# Mutations in an antibody Fv modelled against a DUF2508 family protein

The target was a DUF2508 family protein from Bacillales.

Target sequence: MLGFLFNERECKELDYVLRKELDEMLFDLNDKRIDIEIKTAIESRYKVIFRMYARLASPKEISRYARNKMYH

Starting Fv, with heavy (H:) and light (L:) chains each numbered sequentially: VH: QVQLVQSGAEVKKPGASVKVSCETSGYYFKSTDISWVRQAPGHGLEWMGWINPYDGDTNYAQKLQGRVTMTTDTSTSTAYMELRSLRSDDTAVYYCARDQSLFEALAYWGQGTLVTVSS VL: DIQMTQSPSSVSASVGDRVTITCRASQGISNLVAWFQHKPGKAPKLLIYAVAVLQSGVPSRFSGSGSGTDFTLTISSLQPEDFATYYCQQYENGIWTFGQGTRLEIK

Here is the predicted structure of the unmutated complex.
């Protein structure tokens, strides 16, 4: 387990990077050509990134990525 | 129409084992973990562990480490929880539950299985 | 390990009342707290996830708020079907944790 302190600018960059990853994974998950095994792997990674994002984002911001019907 | 349907009630003696089944339908079985949660009479909900059907990885509650085994059978989309060396305080309703695919909440639950451990 | 402490342990209220239940984490956690309603003989029912997102099919009188260590479930106007036990839940480091429960009883 590692812990670090980030300043305000670094937190803004983390927010951006994490949101960008979540958006890209959601885009892939909405691609009907992707094999179910690959979708499962992406979903697993999404959960990890989403939890990281939820540590620094407000509940309102989180709700954009927490809706269970965002893809399909 | 995600469904989790559990096996029926069981009566066991101390020292025995019990194996509860959870047959799933309405989703891709390997896509999410299955958790097991129990509630003893007069007590709250207690998480027991989860199993990842994709790779068989497990994580058990520390209190139950060494007494519990969780497995799956992907051909029948069924999860199993076995609790060994039963004691009277293992009397509880046992639930299987799964996460909402992308989100961290146990959204779908089986109907529960009463396991009674008595002399 | 993280502990989730609910308060109050029980509350007695009348139909139409506003009820607030709180859940406190033993340390800062992700803003991913969920709330469940549990009635005898039934499986727990998810009400709220990600602190404030209402589960599909759950009435709008249920709402959630909070961040960090302090999280709240509010029922704005109690209905007869709301008398139940309520649990908060969180997931961190591979471990699901429930609060000890809050029993909501008719006055």
């Amino acid at each position: 387990m590692l812990g670090f302190l980030f300043n305000e600018r670094e937190c803004k960059e983390l927010d951006y990077v994490l949101r960008k990853e979540l958006d890209e994974m959601l885009f892939d998950l909405n691609d009907k050509r992707i094999d179910i095994e690959i979708k499962t792997a992406i979903e697993s990674r999404y959960k990890v990134i989403f939890r990281m994002y939820a540590r620094l984002a407000s509940p309102k911001e989180i709700s954009r990525y927490a809706r269970n019907k965002m893809y399909h | 129409q995600v469904q989790l349907v559990q096996s029926g009630a069981e009566v066991k003696k101390p020292g025995a084992s019990v194996k509860v089944s959870c047959e799933t339908s309405g989703y891709y079985f390997k896509s999410t973990d299955i958790s097991w949660v129990r509630q003893a009479p007069g007590h709250g909900l207690e998480w027991m562990g989860w199993i990842n059907p994709y790779d068989g990885d497990t994580n058990y509650a520390q209190k139950l480490q060494g007494r519990v085994t969780m497995t799956t059978d992907t051909s029948t989309s069924t999860a199993y929880m076995e609790l060994r060396s039963l004691r009277s305080d293992d009397t509880a309703v046992y639930y299987c539950a799964r996460d909402q695919s992308l989100f961290e909440a146990l959204a779908y639950w089986g109907q529960g299985t009463l396991v009674t451990v008595s002399s | 390990d993280i502990q989730m402490t609910q308060s109050p342990s029980s509350v007695s209220a009348s139909v139409g009342d506003r009820v607030t239940i709180t859940c406190r984490a033993s340390q800062g956690i992700s803003n991913l707290v969920a709330w469940f309603q549990h009635k005898p003989g039934k499986a727990p029912k998810l009400l709220i996830y990600a602190v404030a997102v209402l589960q599909s099919g759950v009435p709008s009188r249920f709402s959630g708020s909070g961040s960090g260590t302090d999280f709240t479930l509010t029922i704005s106007s109690l209905q007869p079907e709301d008398f139940a036990t309520y649990y908060c839940q969180q997931y961190e480091n591979g471990i699901w944790t429930f609060g000890q429960g809050t029993r909501l009883e008719i006055k």

Every structure described here, and every gain, loss or lack of change in binding, was computed rather than measured.

## L:N31F

In a word, the prediction for L:N31F was worse, and the starting design remained the current lead. In CDR-L1, L:N31 had hydrogen-bonded to the backbone of target residues A54 and A57 (target residues carry no prefix). The mutant could not be placed reliably, perhaps because a rigid ring was too bulky so near the target's main chain.

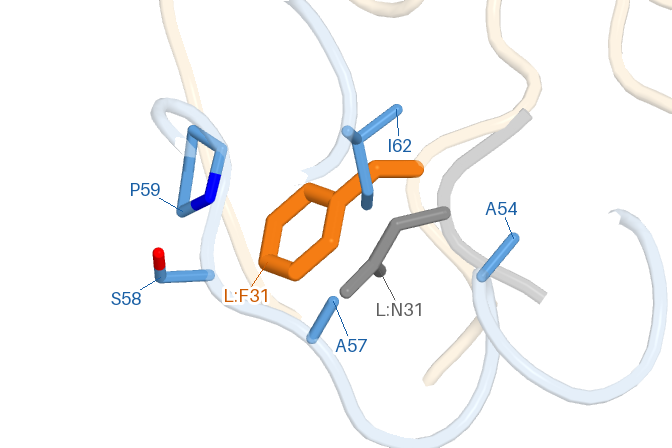
L:N31F beside A54, A57, S58, P59 and I62, with the old side chain gray, the new one orange and target residues blue. Dashes in these pictures mark polar contacts in a single prediction; the text follows the consensus of the predictions, so the two can differ.

## H:Y28M

For this binder, H:Y28M was predicted to hinder binding and was discarded. The CDR-H1 tyrosine had rested against I36 and T40 and hydrogen-bonded to E37. Methionine, which offers neither a flat ring nor a hydroxyl, left the complex without a dependable model.

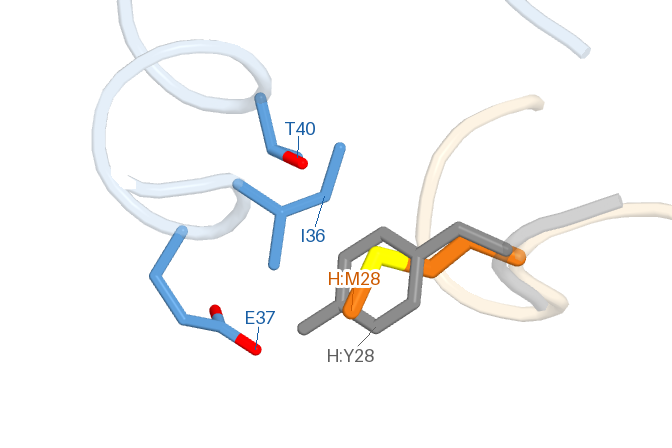
H:Y28M with target residues I36, E37 and T40.

## H:F103D

H:F103D produced weaker predicted binding and was not kept. In CDR-H3, the phenylalanine had lain against F50, Y65, A66 and R67. The mutant's placement was uncertain, plausibly because a carboxylate is costly to bury on a largely nonpolar patch.

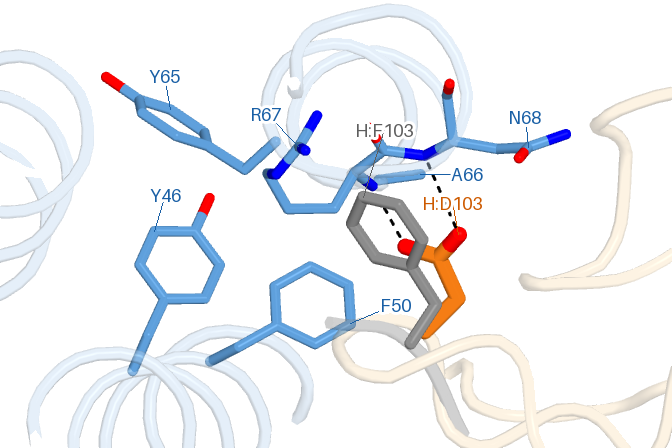
H:F103D among Y46, F50 and Y65 to N68.

## H:L102Y

In the H:L102Y mutant, modelled binding was weaker than in the current lead, which was retained. This CDR-H3 leucine had nestled among L29, E43, Y46 and Y71. Tyrosine gave no trustworthy arrangement, suggesting that the site could not accommodate a larger, more polar group.

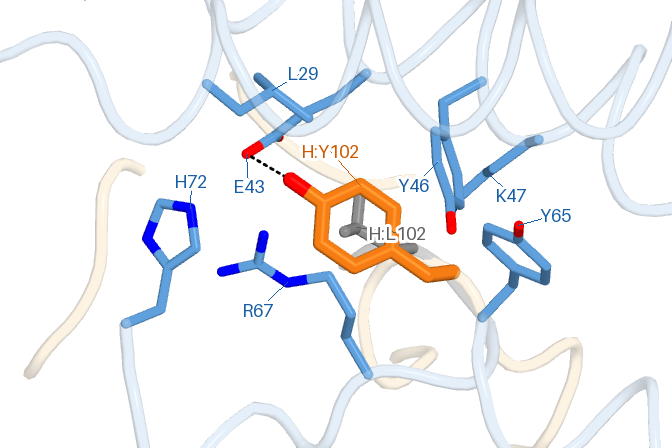
H:L102Y with L29, E43, Y46, K47, Y65, R67 and H72.

## H:L102G

The computed verdict on H:L102G was also worse, and leucine stayed. Glycine removed the side chain that had reached L29, E43, Y46 and Y71, and no reliable complex emerged. Together with the tyrosine result, this implied a pocket that needed filling by a group of about leucine's size.

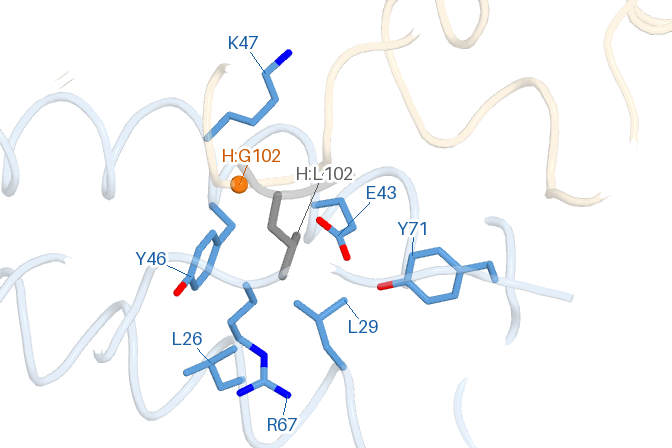
H:L102G with L26, L29, E43, Y46, K47, R67 and Y71.

## L:V53I

L:V53I was predicted to be roughly binding-neutral and was not adopted. In CDR-L2, isoleucine leaned on S63 just as valine had, while L:Y49 lost its packing against A66. The extra carbon apparently found nothing useful to cover.

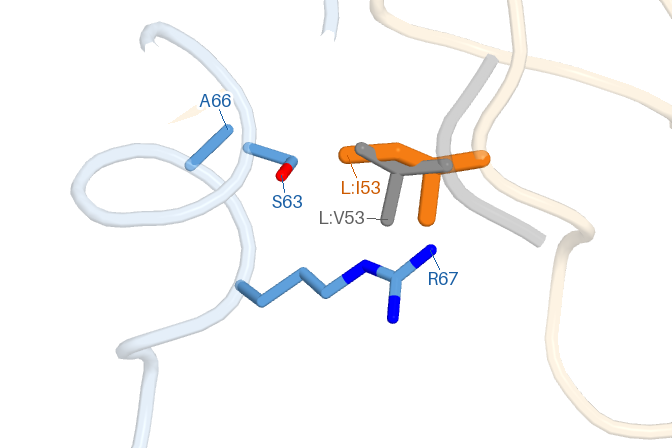
L:V53I near S63, A66 and R67.

## H:Y28I and H:F103K

Together, H:Y28I and H:F103K yielded weaker predicted binding, and both were dropped. Isoleucine could not reproduce the tyrosine's hydrogen bond to E37, and lysine introduced a charge where phenylalanine had met F50 and A66. The mutant could not be positioned with confidence, and either mutation might have been responsible.

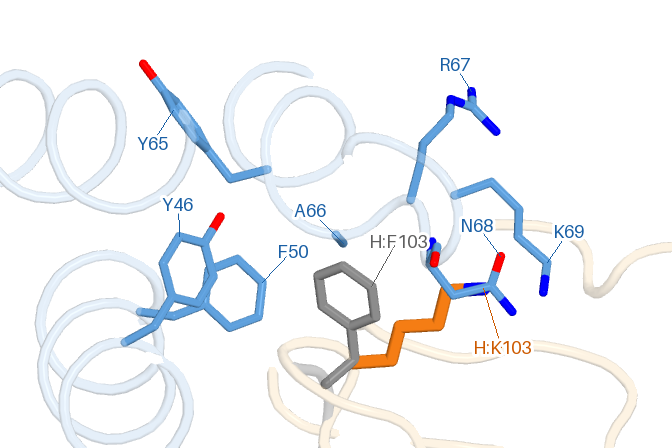
H:F103K, with the mutant laid onto the earlier design's pose, beside Y46, F50 and Y65 to K69.

## H:E104L

The H:E104L mutant was expected to bind less strongly than the current lead and was set aside. The CDR-H3 glutamate had formed a salt bridge with R51, which leucine cannot do. No dependable model resulted, suggesting that this basic part of the target needed an acidic partner.

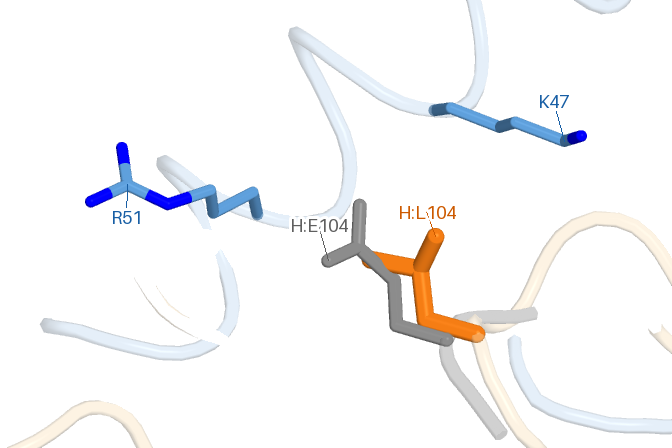
H:E104L with K47 and R51.

## H:Y54R and H:E104D

Summed up in a word, the prediction for H:Y54R with H:E104D was better, and this mutant became the current lead. In CDR-H2, tyrosine had only grazed E37 and T40, whereas arginine settled against T40. The shorter aspartate preserved the salt bridge to R51 and also packed against that residue.

Elsewhere, L:Y91 gained a hydrogen bond to R51, L:S30 reached R55 and L:N31 reached P59. A closer seating of the light chain may have contributed, but neither mutation could be credited alone.

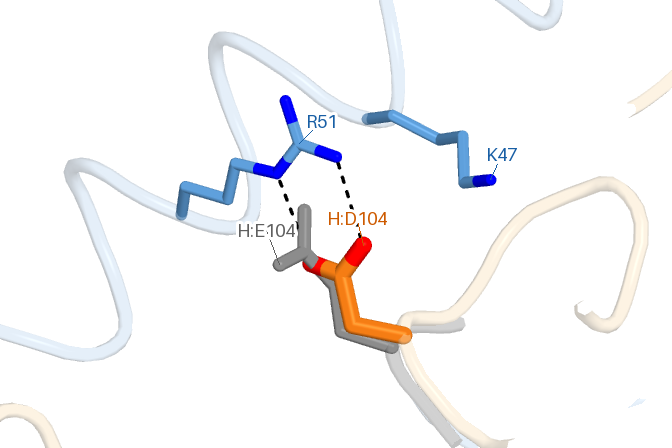
H:E104D with K47 and R51.

## H:Q100N

H:Q100N neither helped nor hindered predicted binding appreciably, so the CDR-H3 glutamine was kept. Its backbone hydrogen bond to K47 disappeared, and asparagine made no lasting contact. New backbone hydrogen bonds, from L:A50 and L:A52 to S63 and from L:A52 to R67, may have offset this and the packing lost by L:S30 and L:N31.

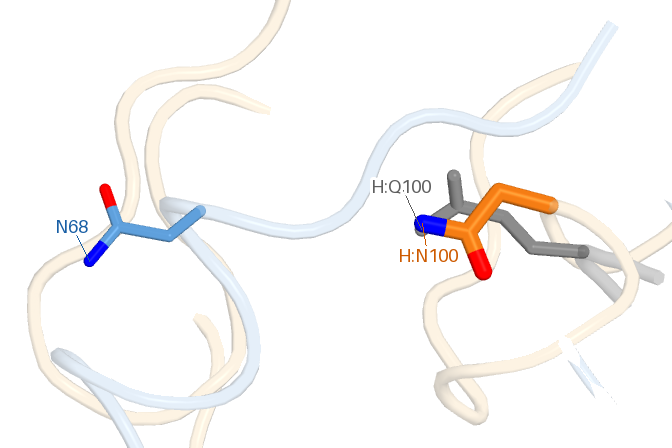
H:Q100N near N68.

## L:N31L

L:N31L produced tighter predicted binding and was carried into the current lead. Leucine gave up the hydrogen bond to the A57 backbone but preserved the main-chain bond with A54. Where asparagine had packed against P59 and I62, leucine also covered A54, A57 and S58. This mostly nonpolar surface seemed to reward an aliphatic side chain, although it had not accepted phenylalanine.

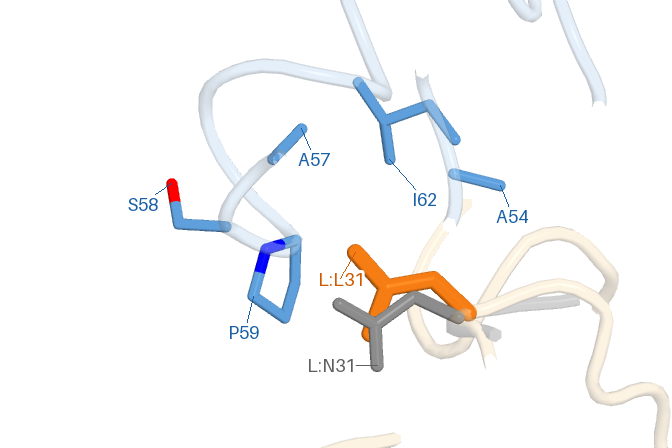
L:N31L with A54, A57, S58, P59 and I62.

## H:S101K

In the H:S101K mutant, modelled binding was about as strong as in the current lead, which stood. The CDR-H3 serine had only brushed E43 and K47. Lysine lay against E43 but formed no salt bridge, despite their opposite charges. L:V53 gained contact with A66, while H:F103 lost R67 and N68 and L:L31 lost A57.

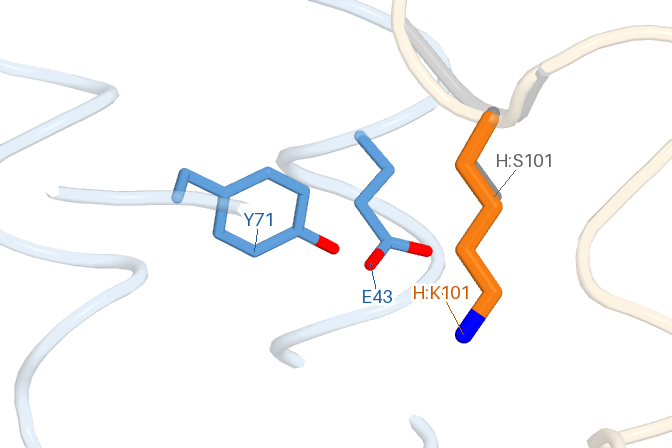
H:S101K near E43 and Y71.

## L:Y49L

The computed verdict on L:Y49L was neutral, and the framework tyrosine was retained. Leucine still rested on A66 but could not hydrogen-bond to its backbone. H:Q100 gained a backbone bond to K47 and L:V53 met A66, while L:L31 slipped from A57. The tyrosine hydroxyl therefore appeared dispensable.

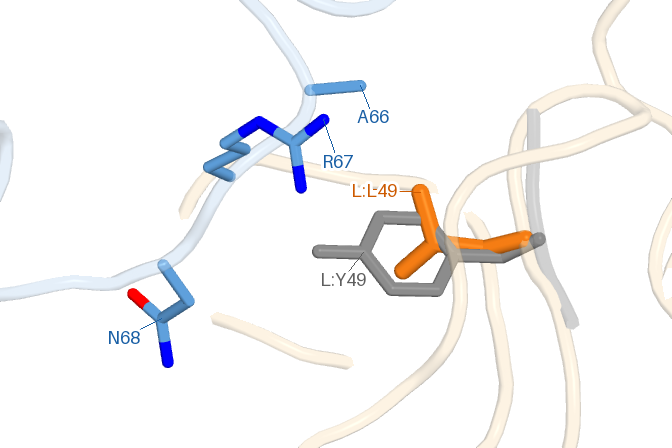
L:Y49L with A66, R67 and N68.

## L:L31Q

For this binder, L:L31Q was predicted to hinder binding and was not kept. Glutamine maintained the main-chain bond with A54 and the packing against A54, P59 and I62, but no longer covered A57 or S58. A polar amide was probably a poorer match for this surface than leucine's branched hydrocarbon tip.

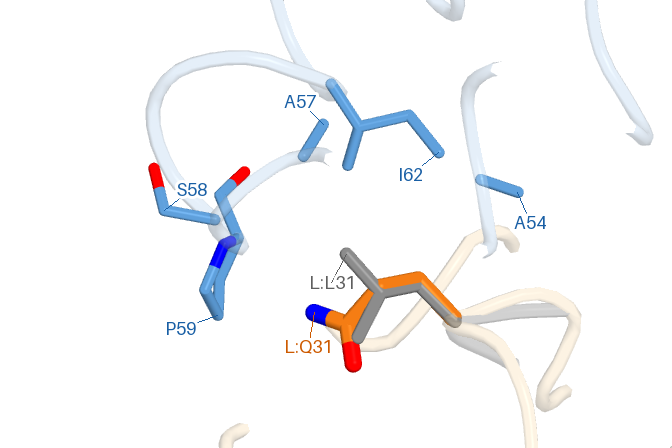
L:L31Q with A54, A57, S58, P59 and I62.

## H:R54Y and L:L31I

Combining H:R54Y with L:L31I gave far weaker predicted binding, and both were discarded. The restored tyrosine still touched T40 but lacked the salt bridge that arginine made with E37 in the current lead. Isoleucine lost the main-chain bond with A54 and the contact with A57, possibly because it branches next to the backbone. H:F103 also parted from R67 and N68, and H:D104 from K47. Each mutation's share of the decline remained unresolved.

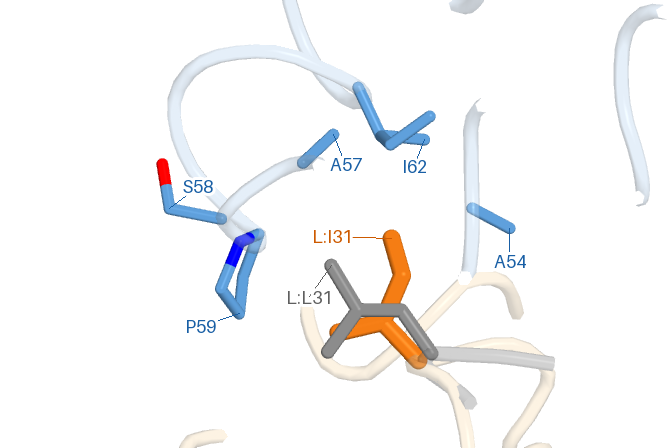
L:L31I with A54, A57, S58, P59 and I62.

## H:F103V

The H:F103V mutant was expected to bind more strongly than the current lead and replaced it. Valine kept the contacts with F50 and A66 while giving up Y65, R67 and N68. H:Q100 gained a backbone bond to K47 and H:S101 met E43, although packing was lost between H:D104 and R51 and between L:L31 and A57.

The contacts alone did not explain the gain. A compact side chain may have let CDR-H3 settle more comfortably while preserving the nonpolar character that aspartate and lysine lacked.

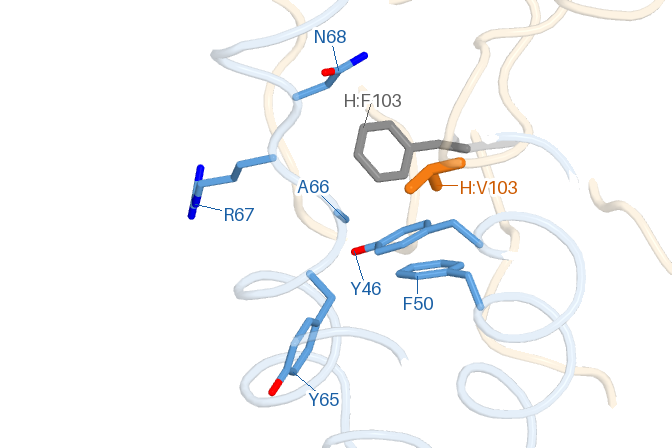
H:F103V among Y46, F50 and Y65 to N68.

## L:L32F

Put briefly, the prediction for L:L32F was far worse, and the CDR-L1 leucine stayed. Phenylalanine touched the same residues, F50, R51 and A54, and H:D104 gained a salt bridge to K47. However, H:S101 lost E43, L:V51 lost P59, and L:N93 lost its hydrogen bond to R55. These scattered losses suggested that the ring wedged the surfaces apart.

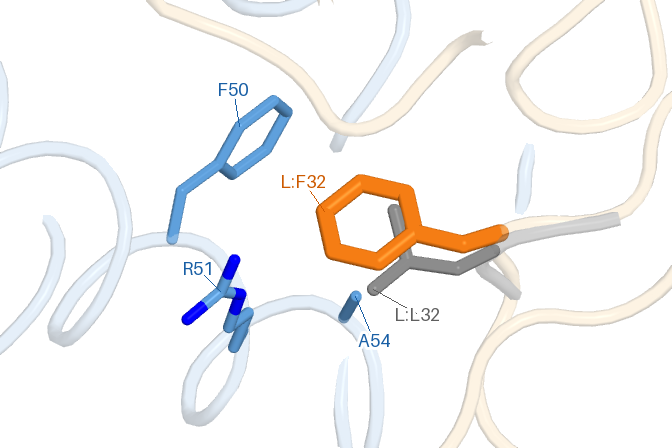
L:L32F against F50, R51 and A54.

## H:Y28F and L:L32W

H:Y28F with L:L32W was predicted to hinder binding severely, and neither was adopted. Phenylalanine held I36 and T40 but lost contact with E37, including the hydrogen bond. Tryptophan extended beyond F50, R51 and A54 to I62, and H:R54 gained a hydrogen bond to S44. Yet L:S30 left A54 and R55, and L:L31 lost its main-chain bond with A54. Crowding at L:32 would be consistent with L:L32F, although the missing hydroxyl may also have mattered.

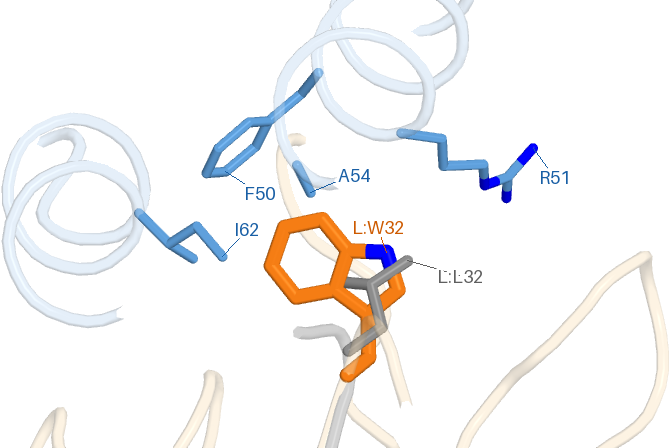
L:L32W against F50, R51, A54 and I62.

## The resulting design

The best design carried H:Y54R, H:F103V, H:E104D and L:N31L. It was predicted to bind far better than the starting Fv, and its interface was modelled with confidence.

Final sequence: VH: QVQLVQSGAEVKKPGASVKVSCETSGYYFKSTDISWVRQAPGHGLEWMGWINPRDGDTNYAQKLQGRVTMTTDTSTSTAYMELRSLRSDDTAVYYCARDQSLVDALAYWGQGTLVTVSS VL: DIQMTQSPSSVSASVGDRVTITCRASQGISLLVAWFQHKPGKAPKLLIYAVAVLQSGVPSRFSGSGSGTDFTLTISSLQPEDFATYYCQQYENGIWTFGQGTRLEIK

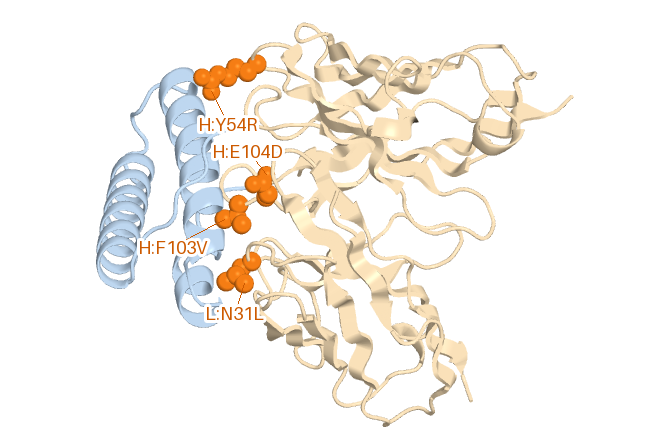
The whole final complex, with the target pale blue, the binder pale orange and side chains that differ from the start as orange spheres.

## What the target wanted from a binder

The predictions favored modestly sized aliphatic side chains at the heart of the interface. These were leucine at H:102 among L29, Y46 and Y71, valine at H:103 against F50 and A66, and leucines at L:31 and L:32 over the surface from F50 to I62. The main-chain bond between L:31 and A54 persisted in every successive lead.

Around them, the models favored an acid at H:104 facing R51, while H:D99 paired with K47 and L:E92 with R55. Tyrosine remained the preferred residue at H:28, where it combined packing with a hydrogen bond to E37. Arginine at H:54 and aspartate at H:104 were favored only as a pair, and the arginine was not among the final model's contacts. H:100, H:101, L:49 and L:53 tolerated the substitutions tried without benefiting.

The predictions argued against aromatic rings at L:31, L:32 and H:102, emptying the H:102 pocket, glutamine at L:31, charge at H:103, and removing the acid at H:104. On this target, a close fit appeared to matter more to predicted binding than a larger side chain.